User: A phenylalanine on one helix marks this site on the ribonuclease P protein component from Candidatus Borkfalkia. The binder is an antibody Fv.

The target: MYTRLKKNNEFQRLFTRGKKCFSPALIILYMPSDRMRLGVCVSKKHGKSVRRNRIKRLLREAFRRECPLFPRGYSVILIPKQAEEYSLSAFEKSLHSAMTREGLLK

The starting design: VH: EVQLQQSGAELARPGASVKLSCKASGYIFTGYKMQWVKQRPGQGLEWIGAINPESGDTRYIQNFKGKATLTADKSSSTAYMQLSSLASEDSAVYYCARMLNIVRLDEPDYWGQGTSVTVSS VL: DIVMTQSPASLSMAIGEKVTIRCITSTDIGAQLNWYQQKPGEPPKLLISEYLFRAPGVPSRFSSSGYGTDFVFTIENMLSEDVADYYCLQTYDYPRTFGGGTKLEIK

Predicted complex (target, then binder):
């Protein structure tokens, strides 16, 4: 279970102080938090409104599936890389491998 | 090695037109958009517009609509900017620059060396 | 068009001091903003890309913070080679728009 990042100062804190890493489908920012929190950054570069909303839904579902694997709370921002097609499996795999490499999963 | 080689300095009279070139090498020309930037002597940077060399699609800032025309030639990997109805305020250095791709934020940016345009009567 | 208000317009700093340059946007741009350095007679050089990533080869004394509409560019421990003009550019939407620039000089 996670809550969503909504306030600009929450995003600002992560962009300023969070650790940043790259993965095949995602750019990921993270920092320790009292609970799991998620922000998604999907811009006009990713497509029109319907496409952007689909990308956001896929990112949120991928994160929801990975949440139980975290032994402690983190605030996370996901920024999808531009691609012709987006899939839940690509986002989930990219997130899992990056967070494993960063030492954040059990 | 990525390079953007711009054409040489231009001296023109008011009312004339000039066509500036920006030849790209060392990367897939159609894979990145090209932007153009103006800088008058002692002044700041002004964004003019951009072109997608694959599709030919262009975007301009309002002040340059009708003033600047951006084109690209895939076969020569060259971007062009034509400036029409030249006036003294068009005297500036003009840069081309490859736009960053979000997938490749770990790459440096690339700019041409600039082309000086001088409009005098 | 997104208006970029950059301040200060000029700044004199001593070697070793912290440089702070601010860029305020007329609308929320997330973190889609670039910072450039320009030395006389040269094209601009990217220092900080979108999402506040330091460009390859750029020293760690350069950084940026912010999100939404309020952005800060920082040079820790100013060096003489940092004398230049600095610009922000929003990359959120077309047309792209630059800030007015900041001339940085040695005190």
């Amino acid at each position: 279970m996670y809550t969503r990042l909504k306030k600009n100062n929450e995003f600002q804190r992560l962009f300023t102080r969070g650790k940043k890493c790259f993965s095949p489908a995602l750019i990921i920012l993270y920092m320790p938090s009292d609970r799991m929190r998620l922000g998604v950054c999907v811009s006009k570069k990713h497509g029109k409104s319907v496409r952007r909303n689909r990308i956001k839904r896929l990112l949120r579902e991928a994160f929801r599936r990975e949440c139980p694997l975290f032994p402690r709370g983190y605030s996370v921002i996901l920024i999808p890389k531009q691609a012709e097609e987006y899939s839940l499996s690509a986002f989930e795999k990219s997130l899992h491998s990056a967070m494993t490499r960063e030492g954040l999963l059990k | 090695e990525v390079q953007l080689q711009q054409s040489g300095a231009e001296l023109a009279r008011p009312g004339a037109s000039v066509k500036l070139s920006c030849k790209a090498s060392g990367y897939i020309f159609t894979g990145y958009k090209m932007q153009w930037v103006k800088q008058r002597p002692g002044q700041g940077l002004e964004w003019i517009g951009a072109i997608n060399p694959e599709s030919g699609d262009t975007r301009y800032i309002q002040n340059f609509k009708g003033k600047a025309t951006l084109t690209a030639d895939k076969s020569s990997s060259t971007a062009y900017m034509q400036l029409s109805s030249l006036a003294s305020e068009d005297s500036a250095v003009y840069y081309c620059a490859r736009m960053l791709n979000i997938v490749r934020l770990d790459e440096p940016d690339y700019w041409g060396q600039g082309t000086s345009v001088t409009v005098s009567s | 068009d997104i208006v970029m208000t950059q301040s200060p317009a000029s700044l004199s700093m001593a070697i070793g001091e912290k440089v702070t340059i601010r860029c305020i946007t007329s609308t929320d741009i997330g973190a889609q903003l670039n910072w450039y350095q320009q030395k006389p007679g040269e094209p601009p050089k990217l220092l900080i890309s979108e999402y506040l990533f330091r460009a390859p080869g750029v020293p760690s004394r350069f950084s940026s913070s912010g999100y939404g509409t309020d952005f800060v560019f920082t040079i820790e421990n100013m060096l003489s080679e940092d004398v230049a003009d600095y610009y922000c550019l929003q990359t959120y939407d077309y047309p792209r728009t630059f800030g007015g620039g900041t001339k940085l000089e040695i005190k």

How do they meet?

Expert: All structures and binding outcomes here are computed predictions, with nothing measured in an assay. Numbering is sequential along each chain; antibody residues carry HC (heavy chain) or LC (light chain), and unprefixed residues are the target's.

That phenylalanine, F15, is surrounded by LC A31, LC Y51, LC L52 and framework LC Y67. LC E50 and LC D93 form salt bridges with K45 and K44, respectively, while CDR-H3 reaches F22, K81 and Q82.

User: Does the candidate with LC D28→T and LC Y51→L bind less well than the starting design?

Expert: Yes, it is predicted to bind far less well. LC D28 only grazes N8, while LC Y51 in CDR-L2 rests against F15 and I79. The candidate has no reliable pose. Losing the ring may matter, but the replacements cannot be separated.

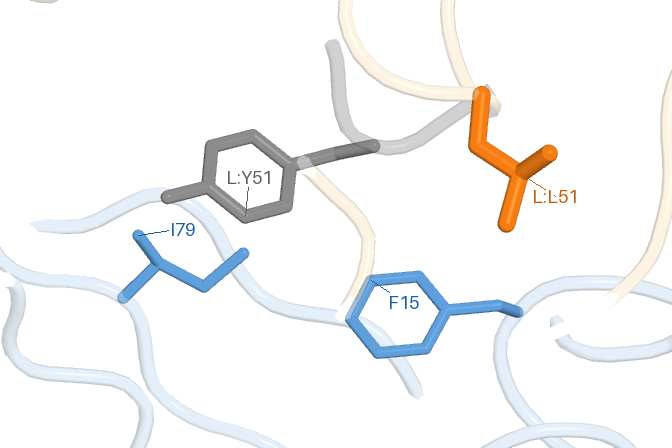
LC Y51→L, overlaid on the earlier pose by F15 and I79, with the old side chain gray, the new orange and target residues blue. These views use one predicted model apiece and draw its polar contacts as dashes; the text counts only contacts that most of the models share.

User: I'm worried HC L105→I might wreck binding. Should I be?

Expert: No, predicted binding is about the same. This CDR-H3 leucine touches F22, and the similarly hydrophobic isoleucine adds I27 without evident benefit. Leucine stays.

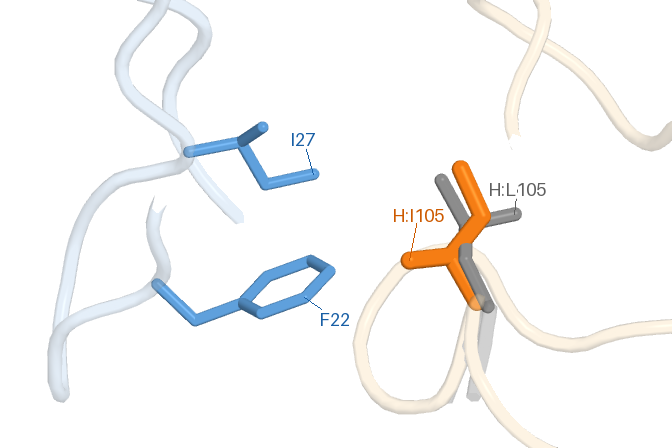
HC L105→I beside F22 and I27.

User: Estimate whether HC N101→L improves, impairs or maintains binding.

Expert: It likely maintains it. The CDR-H3 asparagine merely brushes Q82 and leucine finds no lasting contact, so little seems at stake. The replacement is not kept.

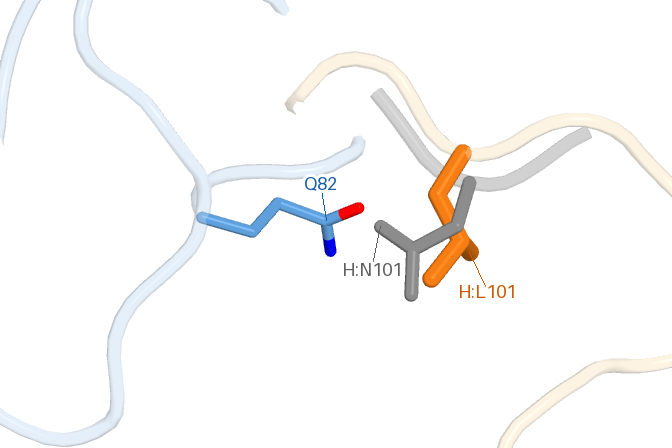
HC N101→L near Q82.

User: Does LC A31→I bind less well than the best design so far?

Expert: Yes, far less well in the prediction. The CDR-L1 alanine sits against F15, and with isoleucine no dependable pose emerges. A branched side chain may not fit there.

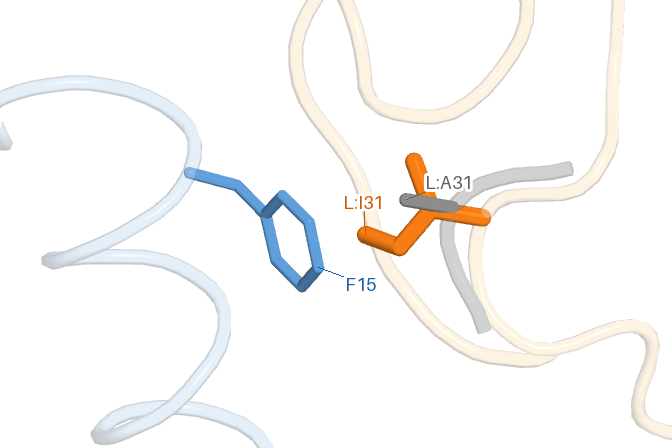
LC A31→I beside F15.

User: Should I worry about LC A31→S?

Expert: Yes, binding is predicted to worsen, and the pose is again uncertain. Serine is small but polar, so the two replacements suggest that F15 favors a neighbor both small and nonpolar. Alanine stays.

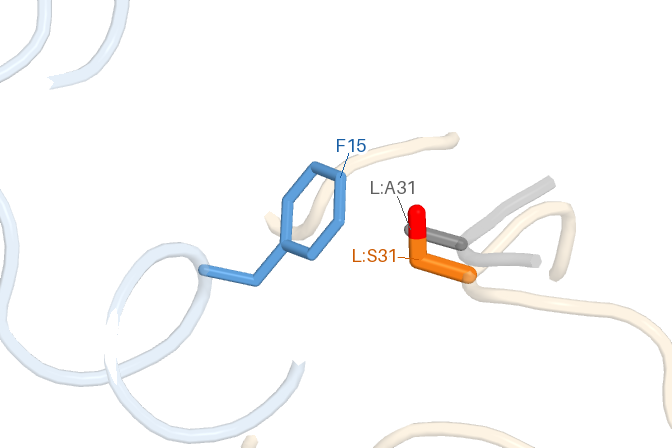
LC A31→S beside F15.

User: Would HC V103→D improve, impair or maintain binding?

Expert: It likely improves it, making this the best design so far. The CDR-H3 valine touches K81 and Q82, and aspartate keeps only K81. A negative charge plausibly suits this lysine-bearing loop, although no salt bridge appears.

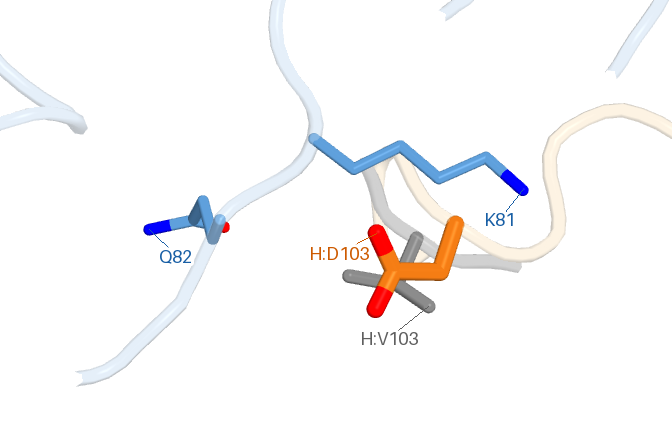
HC V103→D with K81 and Q82.

User: Does LC D93→Y weaken binding?

Expert: Yes, predicted binding is weaker. Tyrosine still lies against K44 but cannot form the salt bridge of the CDR-L3 aspartate, which probably explains the loss.

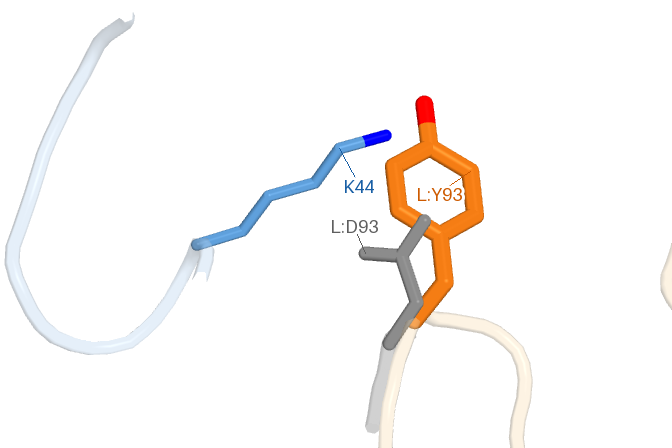
LC D93→Y beside K44.

User: Could LC Y92→E wreck binding?

Expert: It seems to leave predicted binding alone. The CDR-L3 tyrosine skims K44, and glutamate skims S43 and K44. LC Q32 gains a hydrogen bond to K45, while LC L52 loses its backbone bond to K20. The candidate is set aside.

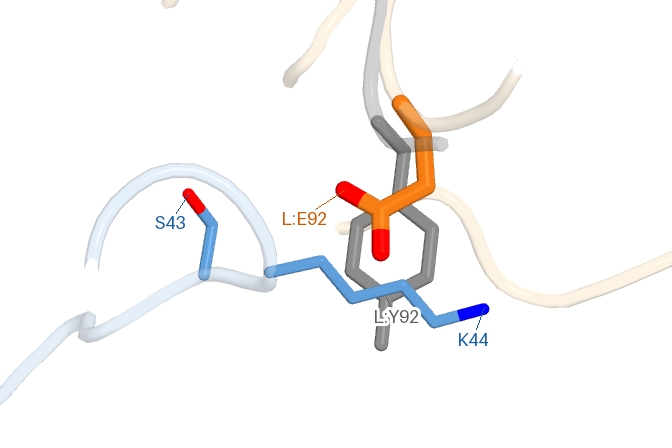
LC Y92→E near S43 and K44.

User: What is your estimate for HC L105→G?

Expert: It likely improves binding and is carried forward. Glycine gives up most of leucine's contact with F22, and HC I102 moves from Q82 to F22. LC Q32 and LC Y92 engage S43, and LC R96 no longer sits near the like-charged K45. Removing the side chain may let the loops settle differently.

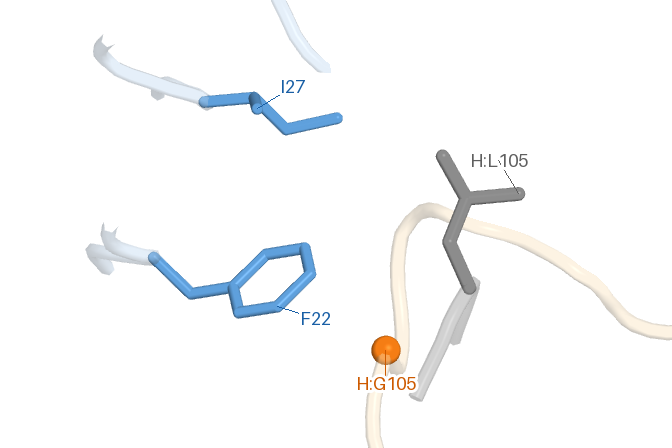
HC L105→G near F22 and I27.

User: Does combining LC G30→L and LC Y92→E weaken binding?

Expert: No, predicted binding is better, and both are kept. In CDR-L1, leucine reaches S43 where glycine has no steady contact. Glutamate keeps tyrosine's contact with S43, adds K44 and hydrogen-bonds to its backbone. In the framework, LC G66 and LC Y67 gain backbone hydrogen bonds to Q12 and N8, though HC I102 and LC F53 loosen from F22. Glutamate alone makes no difference in the earlier background, but neither replacement is isolated in this one.

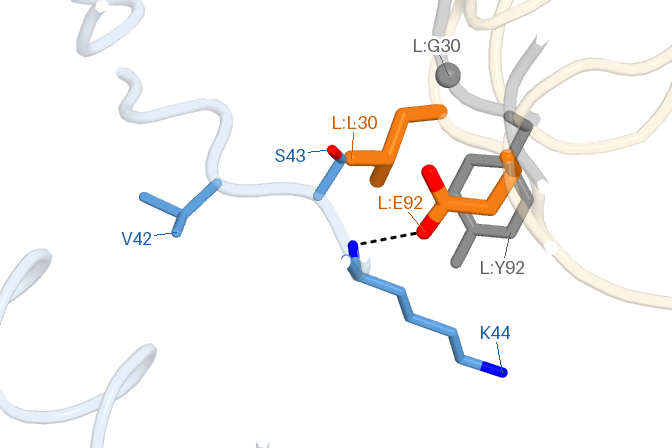
LC Y92→E and LC G30→L along V42, S43 and K44.

User: I'm worried about HC D103→Q with LC E92→Y. Should I be?

Expert: Yes, predicted binding worsens sharply. By now HC D103 hydrogen-bonds with K81 and the Q82 backbone, whereas glutamine simply leans on Q82. Tyrosine loses the bond to the K44 backbone, and the framework bonds to Q12 and N8 go too. Removing acids beside lysines may be the cause, with each one's share unknown.

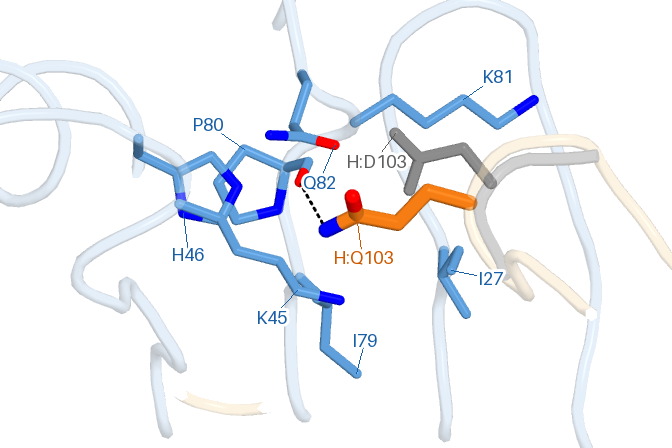
HC D103→Q with nearby target residues, including K81 and Q82.

User: Estimate the effect of HC I102→L with LC L30→I.

Expert: They likely impair binding greatly. Position HC 102 loses its faint contact with F22 and I27, while LC I30 touches C41 as well as S43. The pose shifts, and HC D103 loses its hydrogen bonds to K81 and Q82. Both replacements only move a branch point, so shape seems to matter at one position or both.

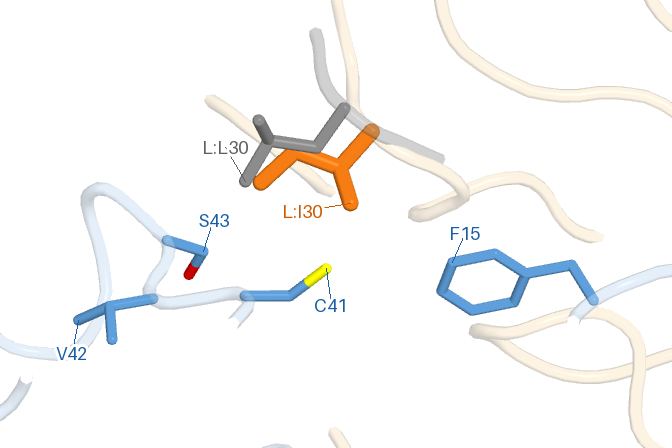
LC L30→I among F15, C41, V42 and S43.

User: Does LC Y51→R bind less well than the best design so far?

Expert: Yes, far less well by prediction. Arginine still reaches F15 and I79, but backbone bonds from HC D103 to K81 and LC G66 to Q12 disappear. A positive charge is probably a poor substitute for a ring on this hydrophobic patch.

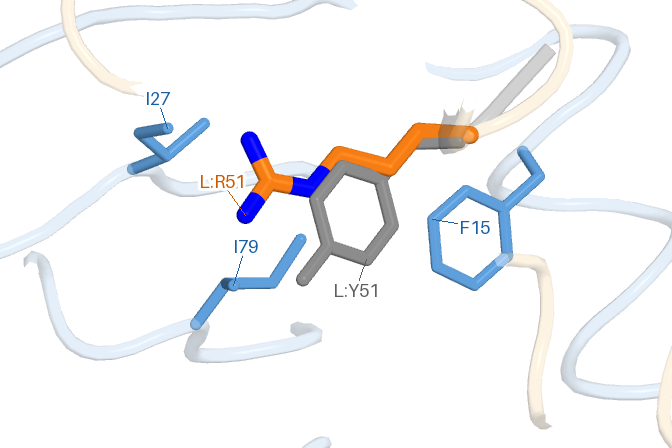
LC Y51→R by F15, I27 and I79.

User: Is LC L30→Q cause for worry?

Expert: Yes, binding is predicted to worsen. Glutamine trades leucine's S43 contact for C41 and a hydrogen bond to the V42 backbone. Despite other new bonds, the framework's bonds to Q12 and N8 are lost, suggesting that leucine supports a better overall seating.

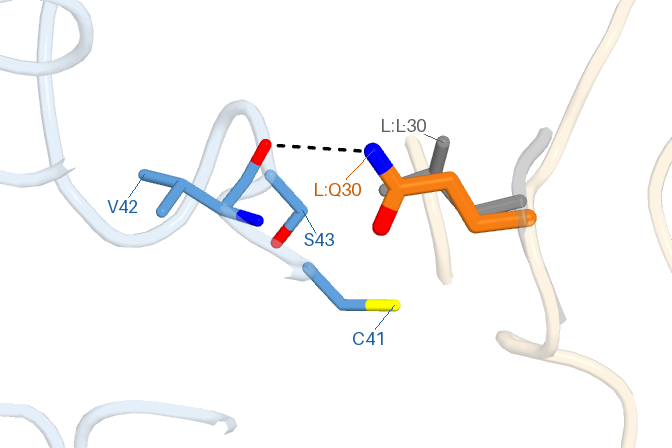
LC L30→Q along C41, V42 and S43.

User: Do LC F53→I and LC E92→T together improve, impair or maintain binding?

Expert: They likely impair it. The CDR-L2 phenylalanine spans K20, I27 and L29 on the strands, while isoleucine reaches K20 and F22. Threonine only grazes S43 through K45, without glutamate's bond to the K44 backbone. Either loss could be responsible.

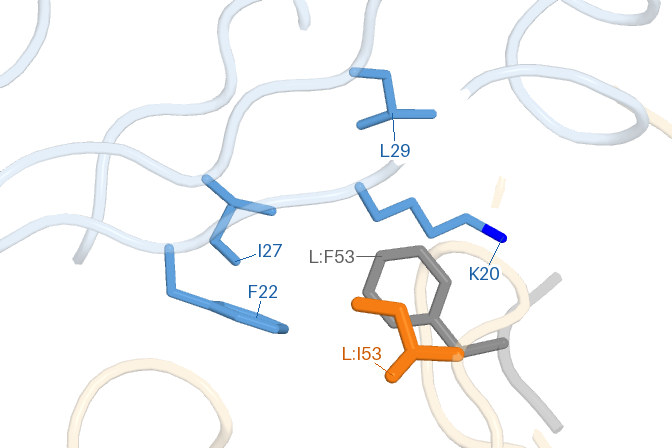
LC F53→I over K20, F22, I27 and L29.

User: Does the LC D93→M candidate bind less well?

Expert: Yes, that is the prediction. Like tyrosine, methionine touches K44 without a salt bridge, which again points to the charge. LC L52 also slips off F15.

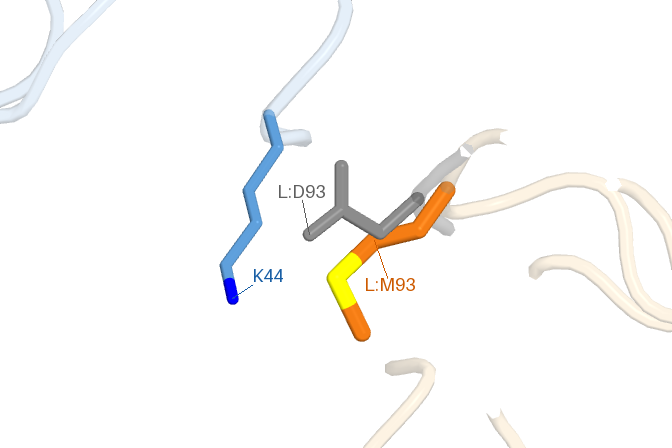
LC D93→M beside K44.

User: Should I be worried about LC L52→Y?

Expert: Yes, predicted binding falls. Both side chains at this CDR-L2 position touch F15, and LC F53 even regains F22, so the contacts leave this result unexplained.

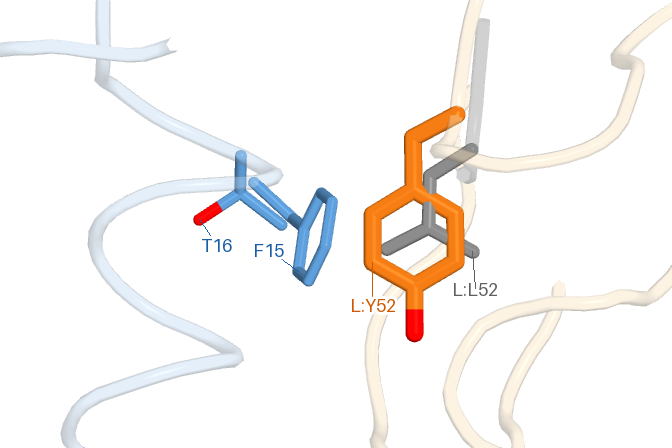
LC L52→Y near F15 and T16.

User: Estimate what LC L30→F does to binding.

Expert: It likely impairs it severely. Phenylalanine still touches S43, but LC Q32 no longer nestles there, and the framework bonds to Q12 and N8 vanish. As with glutamine, the interface rearranges, so leucine's particular shape may be what fits.

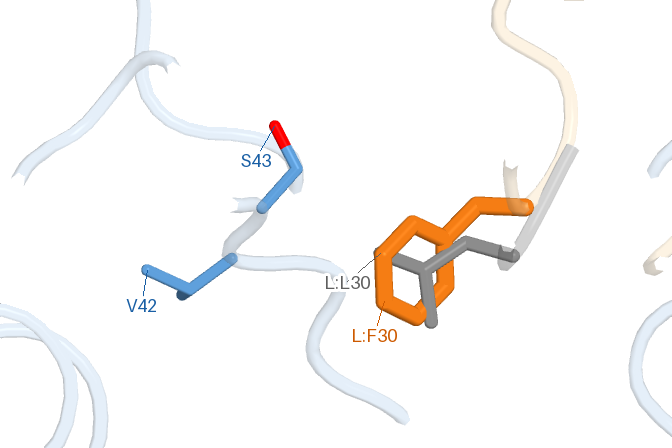
LC L30→F beside V42 and S43.

User: Which design is best overall, and what does this target want?

Expert: The best carries HC V103→D, HC L105→G, LC G30→L and LC Y92→E. It is predicted to bind far better than the start, with a confidently modelled interface, although LC R96 again lies near the like-charged K45.

Its sequence: VH: EVQLQQSGAELARPGASVKLSCKASGYIFTGYKMQWVKQRPGQGLEWIGAINPESGDTRYIQNFKGKATLTADKSSSTAYMQLSSLASEDSAVYYCARMLNIDRGDEPDYWGQGTSVTVSS VL: DIVMTQSPASLSMAIGEKVTIRCITSTDILAQLNWYQQKPGEPPKLLISEYLFRAPGVPSRFSSSGYGTDFVFTIENMLSEDVADYYCLQTEDYPRTFGGGTKLEIK

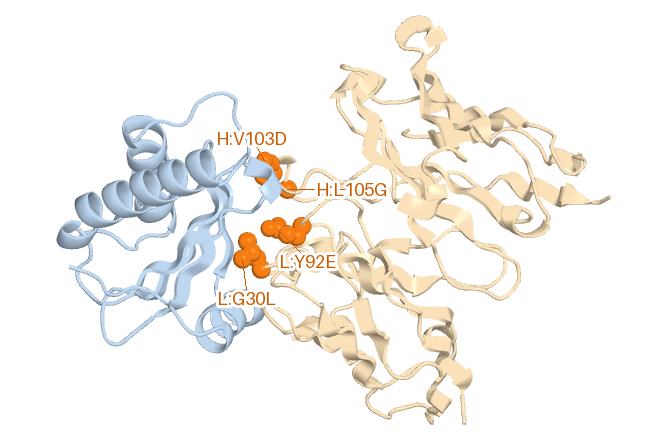
The final complex, target pale blue and binder pale orange, with changed side chains as orange spheres.

The predictions favor a snug, largely nonpolar surround for F15: small LC A31, aromatic LC Y51 and aliphatic LC L52. LC Y67 on the helix and LC F53 on the strands extend that surface, though neither is tested alone.

By the lysines, they favor acids: LC D93 at K44 and HC D103 at K81, accompanied by LC E92 at the K44 backbone and the untested LC E50 at K45. Leucine suits LC 30 beside S43, and glycine suits HC 105 near F22.

They argue against bulk or polarity at LC 31, arginine at LC 51, tyrosine at LC 52, glutamine or phenylalanine at LC 30, and neutral replacements that give up the K44 salt bridge.